Redesigning a minibinder against a Sciscionella acid phosphatase

The target is a HAD family acid phosphatase from Sciscionella.

Target sequence: MHPRLPRGWAKSTALALSLAVSGTLLAGTTATAAPDPAPASARTAGAVPPWLPDYRTWIGDVTKATAPATGYLGSVPIEPGEKPAIVLDIDNTSLETQYHFRLPDIPAIEPVQRLVEAAKHRGFGVFFITGRPEPLREATRNNLRAVGYPVDGLVLHPLLSTESLQAFKQHAREGLENRGYTIVANIGNSAGDLAGGHAEHTVKLPDYHGWLA

Starting binder: MSRKELKKKFKKESKKEFKTYFKNLGTKEELEFFEKFFDDSIDDVLDEYFEKFDSDNESYFLLFFWIMFKSNLR

Predicted complex (target, then binder):
């Protein structure tokens, strides 16, 4: 039997590598997918690959994707006794990892900060669920707090997990629900961040056909 | 600790942590991808880390390595 990837984030990562190296395999499956990605050598010629937009365009796209959710979070009815929460991915959802990598602190994505502020203002729990592996916990927590995110919980991918990234994130959301939280919004840039339910609404941020992981 | 000693320490510890991770998640192919990337790139990643950040914080190095690794897996 051919060994298969566990249903963990490594399988998703391997798929992303295949897309980046070949460029056309998945992105070229339909005419609606997007332009063919540039060759690997063209991608290394500049700071941002040609198939990713510049920073200003990306932030505009994130602003468009988050504006309805920010309004929703500011006004969504909460029943007495409910423990409302939001769940966010980190890289390229909460932090500008692709566009402004730096240490000790990757900058927050400003439109997402506004979304989180709307939830925080109403006392919602703010939880981060990430494919970053567990050894990155302290750097990750410190970065999120330093750029102004409330961090009511931070769930990283365990080193010993055999779950797919999608299943891990779904299980983590279910765990919050088992603790009595109502997840009113789940925010992420990848489809795998959002699949599998356990949230009342999903907020899909741009990932440009998977090129922005 | 000197920069040379920190590079040796960070190289050893990052290999241990991430190799364990990919062994648990992966097929033989995924582990081979990680090991090849590590062998090909770790010295350059360490040199860039210390040139840009010059920090003895292991968690910052692990984050930097992780992001560099993921960027090469897209």
């Amino acid at each position: 039997m051919h060994p298969r990837l566990p249903r963990g984030w490594a399988k998703s990562t391997a798929l992303a590598l295949s897309l980046a190296v070949s460029g056309t395999l998945l992105a070229g499956t339909t005419a609606t997918a997007a332009p063919d990605p540039a060759p690997a050598s063209a991608r290394t010629a500049g700071a941002v690959p040609p198939w990713l937009p510049d920073y200003r365009t990306w932030i505009g796209d994130v602003t468009k994707a988050t504006a309805p959710a920010t309004g929703y979070l500011g006004s969504v009815p909460i029943e007495p006794g409910e423990k409302p929460a939001i769940v966010l991915d980190i890289d390229n959802t909460s932090l500008e990892t692709q566009y402004h990598f730096r240490l000790p602190d990757i900058p927050a994505i400003e439109p997402v900060q506004r979304l989180v502020e709307a939830a925080k203002h109403r006392g919602f729990g703010v939880f981060f669920i990430t494919g970053r592996p567990e050894p990155l916990r302290e750097a990750t927590r410190n970065n999120l707090r330093a750029v102004g995110y409330p961090v009511d919980g931070l769930v990283l991918h365990p080193l010993l997990s055999t779950e797919s990234l999608q299943a891990f994130k779904q299980h983590a959301r279910e765990g919050l629900e088992n603790r009595g939280y109502t997840i009113v919004a789940n925010i992420g840039n990848s489809a795998g961040d959002l699949a599998g339910g356990h949230a009342e609404h999903t907020v899909k941020l741009p990932d440009y056909h998977g090129w922005l992981a | 600790m000197s920069r040379k000693e920190l590079k040796k320490k960070f190289k050893k510890e990052s290999k241990k942590e991430f190799k364990t991770y990919f062994k648990n998640l992966g097929t033989k192919e995924e582990l081979e991808f990680f090991e090849k990337f590590f062998d090909d790139s770790i010295d350059d990643v360490l040199d860039e880390y210390f040139e840009k950040f010059d920090s003895d914080n292991e968690s910052y190095f692990l984050l930097f390595f992780w992001i560099m690794f993921k960027s090469n897996l897209r």

Every structure and binding outcome here is a computer prediction, with nothing measured.

Give me a call on E to I at position 17 with L to Q at position 25, both in the binder's first helix: keep, cut, or indifferent? Keep; predicted binding improves. I17 retains the glutamate's contact with target P135 and adds L159, nonpolar neighbours that suit isoleucine. L25 only grazed the target, whereas the amide of Q25 hydrogen-bonds to target H157 and the backbone of P158 and S161. The binder shifts, and its Y21 leaves target P158. Either substitution could explain the gain, and both enter the incumbent, our best design so far.

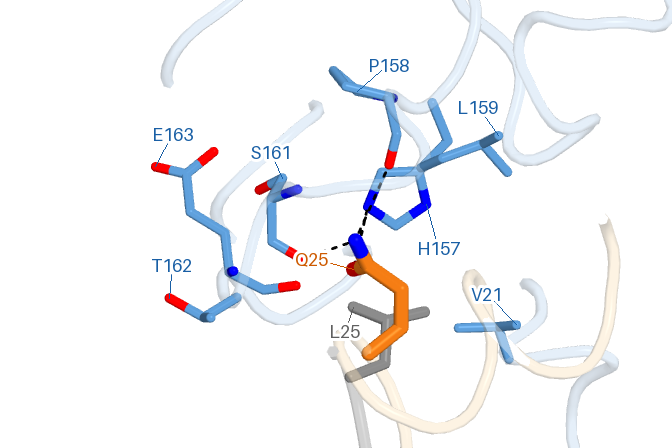
L to Q at position 25 near target H157, P158 and S161, with the old binder overlaid on the new pose; close-ups show old side chains gray, new ones orange and target residues blue. Here and below, any dashes link polar atoms that lie close in one sampled model; only those that persist from model to model count as bonds in the text.

In which direction does F to M at position 37, with N to H at position 72, push binding? Steeply downward, the prediction says. F37 in the second helix and N72 in the third both rested against target T13, and N72 also met R43. The new design cannot be placed reliably on the target, so we cannot tell which substitution is responsible. The incumbent stands.

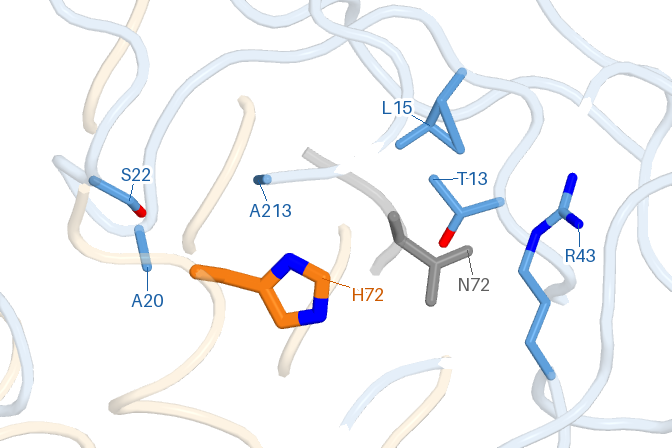
N to H at position 72, overlaid on the earlier pose, near target T13 and R43.

Could N to S at position 24, D to Q at position 44 and F to I at position 53 weaken the interaction? Yes, they are predicted to weaken it greatly, and we discard them. N24 hydrogen-bonded to the backbone of target L159 and touched L160, F53 in a binder loop lay against target F101 and L103, and D44 had no lasting partner. No dependable complex emerges. The shorter serine or the loss of the aromatic ring might each remove a useful contact.

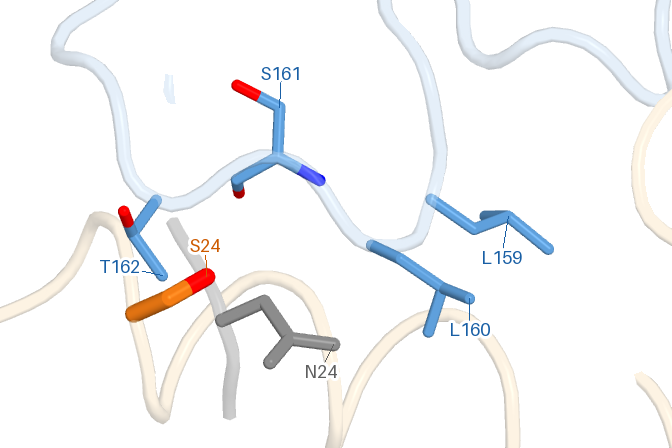
N to S at position 24, overlaid on the earlier pose, beside target L159 and L160.

Can you tell me whether E to D at position 30, N to D at position 72 and L to F at position 73 damage the interface? Yes, predicted binding suffers badly, so the incumbent stays. E30 made no regular contact, N72 met target T13 and R43, and L73 merely brushed target P3 and L15 to L17. The binder's placement becomes uncertain, and these modest contacts do not explain so large a loss.

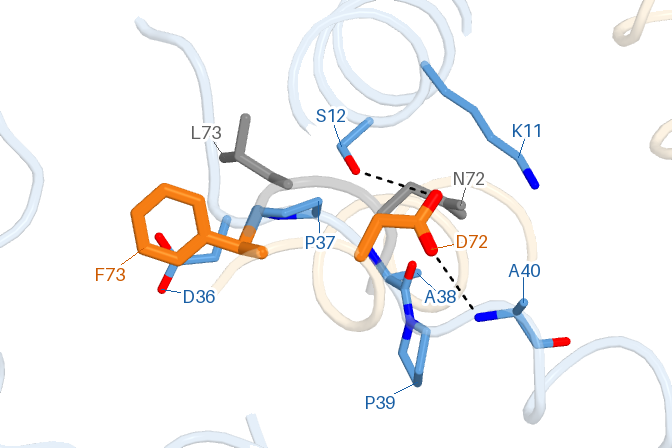
N to D at position 72 and L to F at position 73, with target K11, S12 and D36 to A40.

What is your call on Y to A at position 21: keep, cut, or indifferent? Cut; computed binding worsens sharply. From the first helix, Y21 lay against target P133, H157 and L159 and hydrogen-bonded to H157 and the backbone of G131. Alanine has neither the ring nor the hydroxyl, and the design finds no convincing seat. With just one substitution, we can infer that this tyrosine is an anchor.

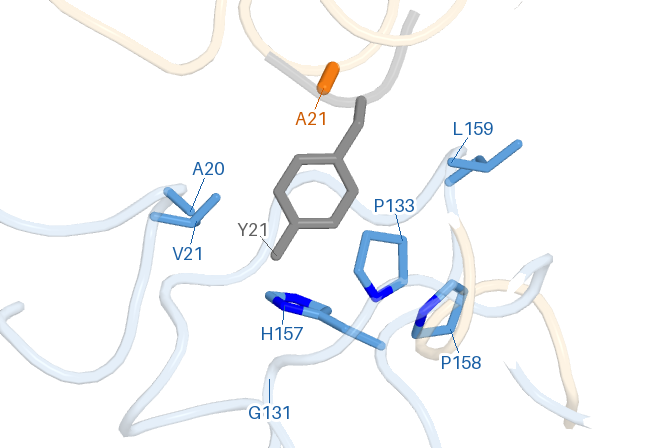
Y to A at position 21, overlaid on the earlier pose, among target G131, P133, H157 and L159.

Which way does binding move with Y to Q at position 21, F to Y at position 69 and L to S at position 73? Far downward in the prediction, with no trustworthy arrangement, and we drop all three. Glutamine can hydrogen-bond but lacks the flat ring that Y21 set against target P133. Binder F69 had no consistent contact and L73 only faint ones, so position 21 is the natural suspect, though it is not isolated here.

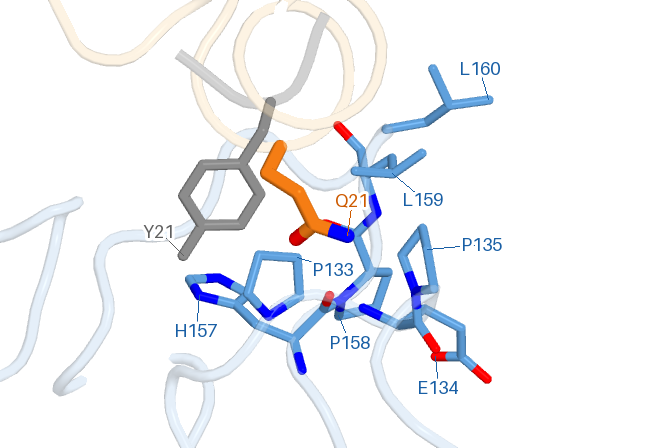
Y to Q at position 21, overlaid on the earlier pose, near target P133, H157 and L159.

Could T to N at position 20 with Y to I at position 60 weaken the interaction? Yes, the expected weakening is severe, and the incumbent remains. T20 only skimmed target L159 and L160, while Y60 in the third helix leaned on target P104 and A139. Isoleucine removes both ring and hydroxyl there, but with two substitutions and no reliable structure, the blame stays unassigned.

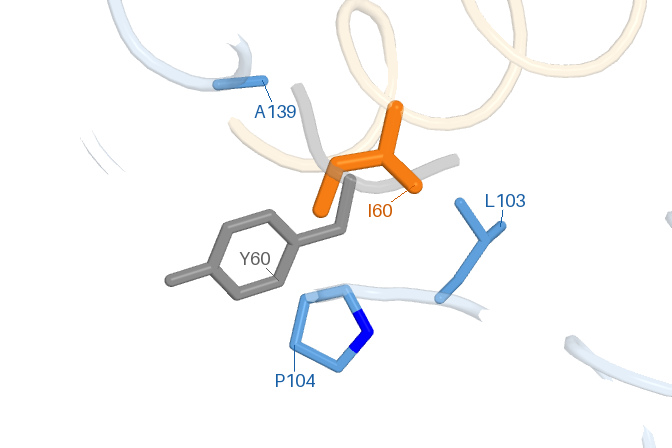
Y to I at position 60 beside target L103, P104 and A139.

Would you say that Y to L at position 21 damages the interface? Yes, modelled binding suffers heavily, and the design is set aside. Leucine offers nonpolar bulk for target P133 and L159, but it cannot make the tyrosine's hydrogen bonds to G131 and H157, and the complex is left in doubt. Taken with alanine and glutamine, this suggests that the site needs ring and hydroxyl together.

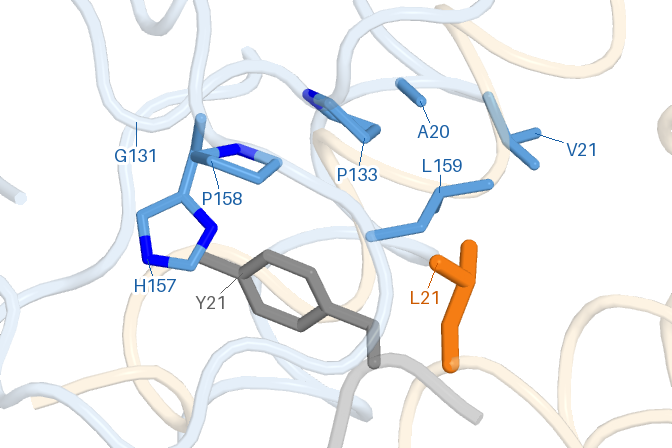
Y to L at position 21 among target G131, P133, H157 and L159.

Give me a call on W to E at position 66: keep, cut, or indifferent? Cut; predicted binding falls a long way. From the third helix, W66 covered target R132, P133 and L136. Glutamate might seem a partner for the arginine, but no credible complex forms. This patch probably needs the broad indole surface, and a charge is a poor match for proline and leucine.

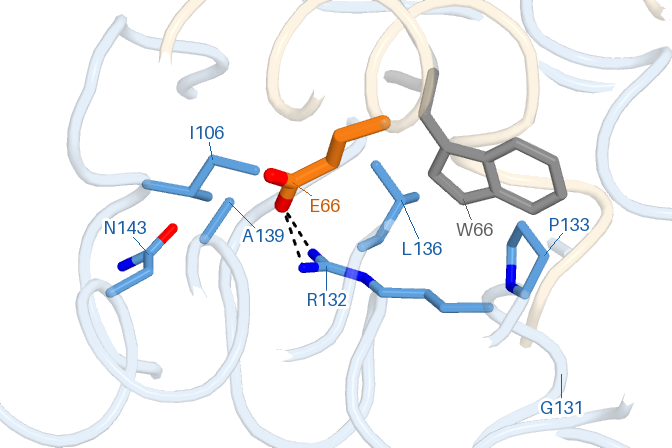
W to E at position 66 facing target R132, P133 and L136.

In which direction does Y to F at position 60 push binding? Sharply downward, by prediction, so the tyrosine stays. Y60 rested on target P104 and A139, and phenylalanine removes only its hydroxyl, yet the binder no longer has a well-defined position. Polarity may matter here, although the incumbent shows no hydrogen bond from this residue that would explain the loss.

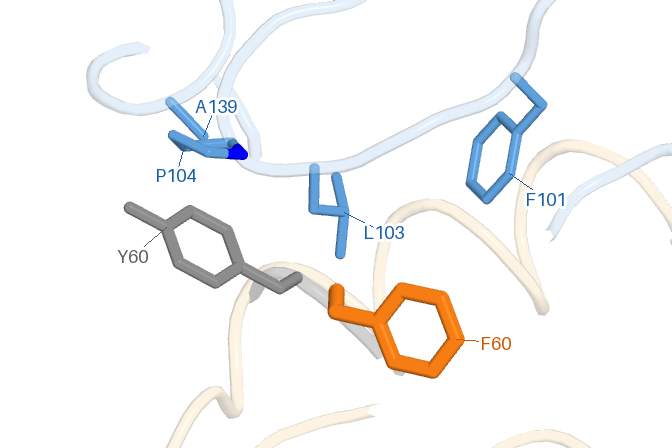
Y to F at position 60 near target F101, L103, P104 and A139.

Could L to I at position 73 weaken the interaction? Unlikely; predicted binding stays similar. Near the end of the third helix, L73 only brushed target P3 and L15 to L17, and I73 has no steady partner. The binder moves and its R74 stops leaning on target W211, at no evident cost. Position 73 seems to contribute little, and the incumbent keeps its leucine.

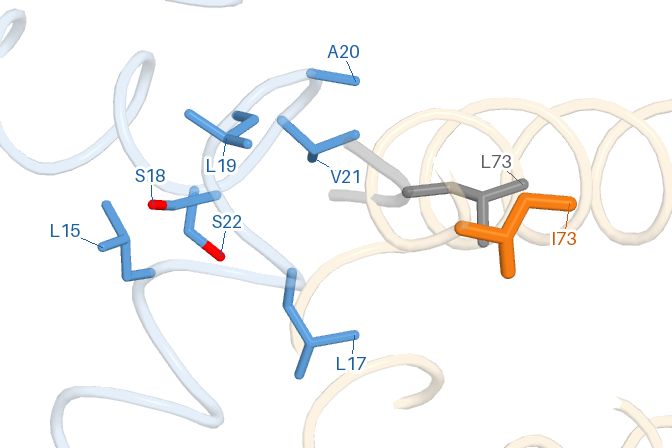
L to I at position 73 with target L15 and L17 to S22.

Can you tell whether S to R at position 59 damages the interface? Yes, binding is expected to suffer, though less drastically than in the earlier losses. In the third helix, S59 sat lightly against target P135, E138 and A139. Arginine forms a salt bridge with E138, but the binder shifts and its L63 loses target R132. An attractive charge pair apparently does not repay the disturbance, so serine stays.

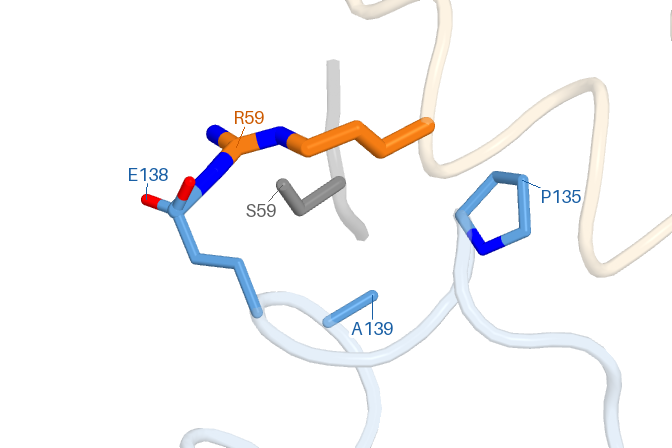
S to R at position 59 beside target P135, E138 and A139.

Keep, cut, or indifferent: F to V at position 33, E to H at position 48 and F to R at position 69? Cut; computed binding is much worse. In the second helix, F33 touched target L15 and E48 hydrogen-bonded to target T44, while F69 had no regular partner. Valine shrinks a nonpolar contact and histidine changes the hydrogen-bonding group, but without a believable complex we cannot separate the effects.

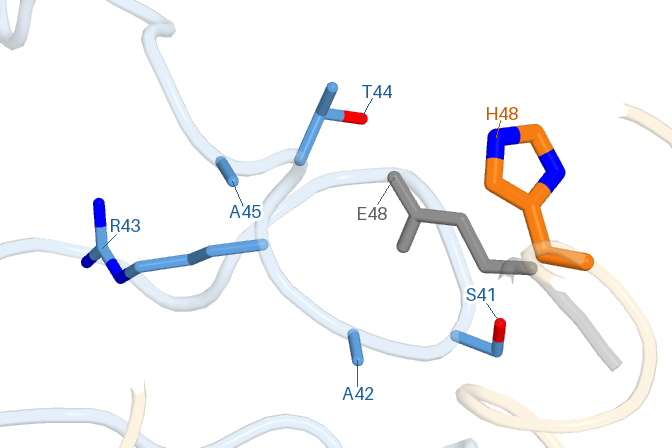
E to H at position 48, overlaid on the earlier pose, near target S41 to A45.

Which way does Y to N at position 60 push binding? Upward, the prediction says, and this design becomes the incumbent. Where tyrosine pressed on target P104 and A139, asparagine only grazes them and L103. The binder resettles, gaining hydrogen bonds from its Q25 to the backbone of target E163 and from its S59 to that of A139. Meanwhile binder F18 leaves target P133, and binder F53 leaves F101. The benefit may come from this reseating. Since phenylalanine fared so poorly, a polar group may matter more here than a ring.

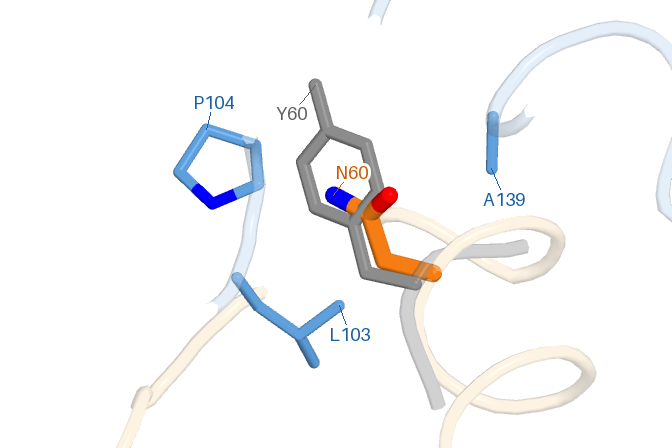
Y to N at position 60 beside target L103, P104 and A139.

Could S to R at position 71 weaken the interaction? Unlikely; it is predicted to strengthen it, and we carry it forward. S71, in the third helix, had no lasting contact. Arginine reaches out to hydrogen-bond with the backbone of target T44, A45, T97 and Q98, while the binder shifts and its M68 releases target T44. Backbone carbonyls are good acceptors for a guanidinium group, which plausibly explains the gain.

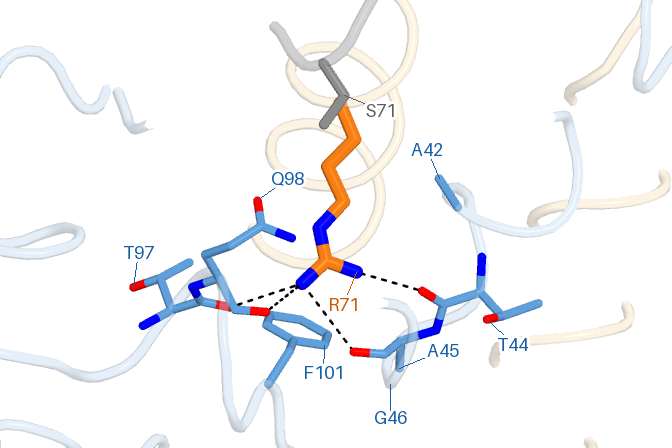
S to R at position 71 among target T44, A45, T97 and Q98.

Would you say that F to L at position 37, D to Q at position 47 and F to L at position 53 damage the interface? Yes, predicted binding suffers greatly, and the incumbent holds. F37 now lay against target W9 and F53 against target L103, while D47 had no stable contact. No secure placement is found. Losing either ring could matter, and neither is tested alone.

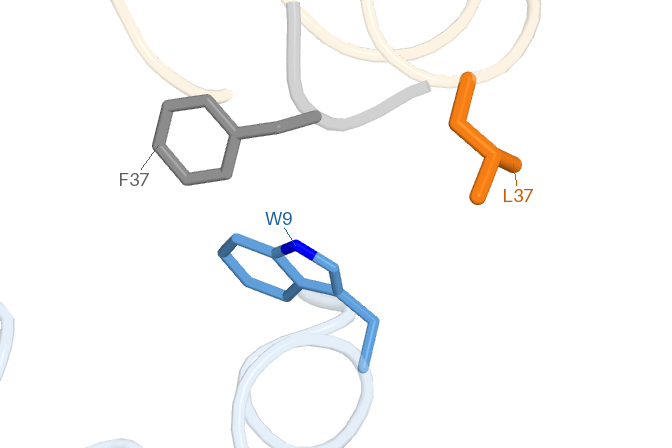
F to L at position 37, overlaid on the earlier pose, beside target W9.

What is your call on T to I at position 20, F to Y at position 37 and N to Y at position 60? Keep; predicted binding improves. I20 only skims target L159 and L160, where threonine sat against L159, and Y37 gives up the contact with target W9. The restored Y60 rests on target P104 and A139 and now hydrogen-bonds to N142. As the binder shifts, its I17 gains target L159, F53 gains P104, and S59 bonds to the backbone of P135, while S59 loses its packing against A139 and L63 loses L103. The bond to N142 fits a preference for polarity at position 60, but none of the three substitutions can take sole credit.

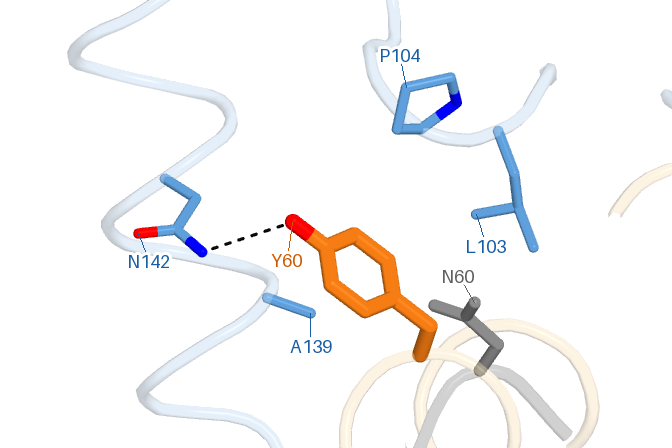
N to Y at position 60 with target L103, P104, A139 and N142.

That design is the best overall, with a confidently modelled interface and predicted binding far better than at the start. It carries I17, I20, Q25, Y37 and R71, with position 60 back at its original tyrosine.

Final binder: MSRKELKKKFKKESKKIFKIYFKNQGTKEELEFFEKYFDDSIDDVLDEYFEKFDSDNESYFLLFFWIMFKRNLR

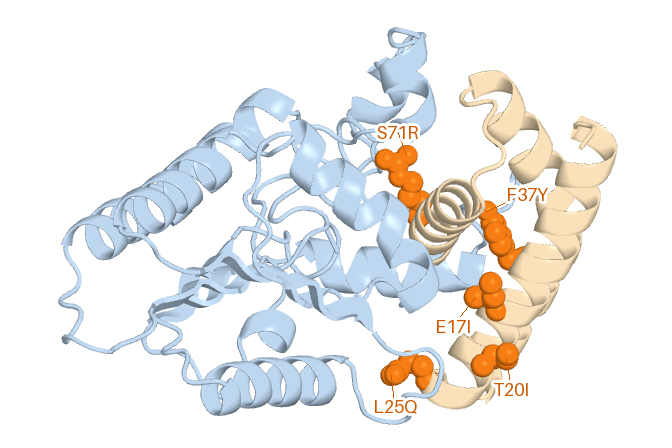
The final complex, with the target pale blue, the binder pale orange and side chains that differ from the start as orange spheres.

So what does this target want from a binder? The predictions favor aromatic anchors around target P133: tyrosine at binder position 21, which also hydrogen-bonds to target H157, and tryptophan at 66, covering target R132 to P133 and L136. Nonpolar side chains surround them in the final model, although their individual worth is untested. Binder I17, F18, L62 and L63 cover the surface around target P135 and L136, while binder F53, F64, I67 and M68 cover that around F101 and L103.

At the edges, the predictions favor hydrogen bonding. Arginine at binder position 71 reaches the target backbone at A45, T97 and Q98, and glutamine at 25, introduced together with I17, engages target H157 and E163. Position 60 does best with a polar group, as in tyrosine or asparagine, and position 59 prefers serine to arginine.

The predictions argue against replacing Y21, putting glutamate at 66 or phenylalanine at 60, and trusting a new salt bridge without checking what it displaces. Substitutions of F53 and N72 also call for caution, though they fared badly only in combination with others.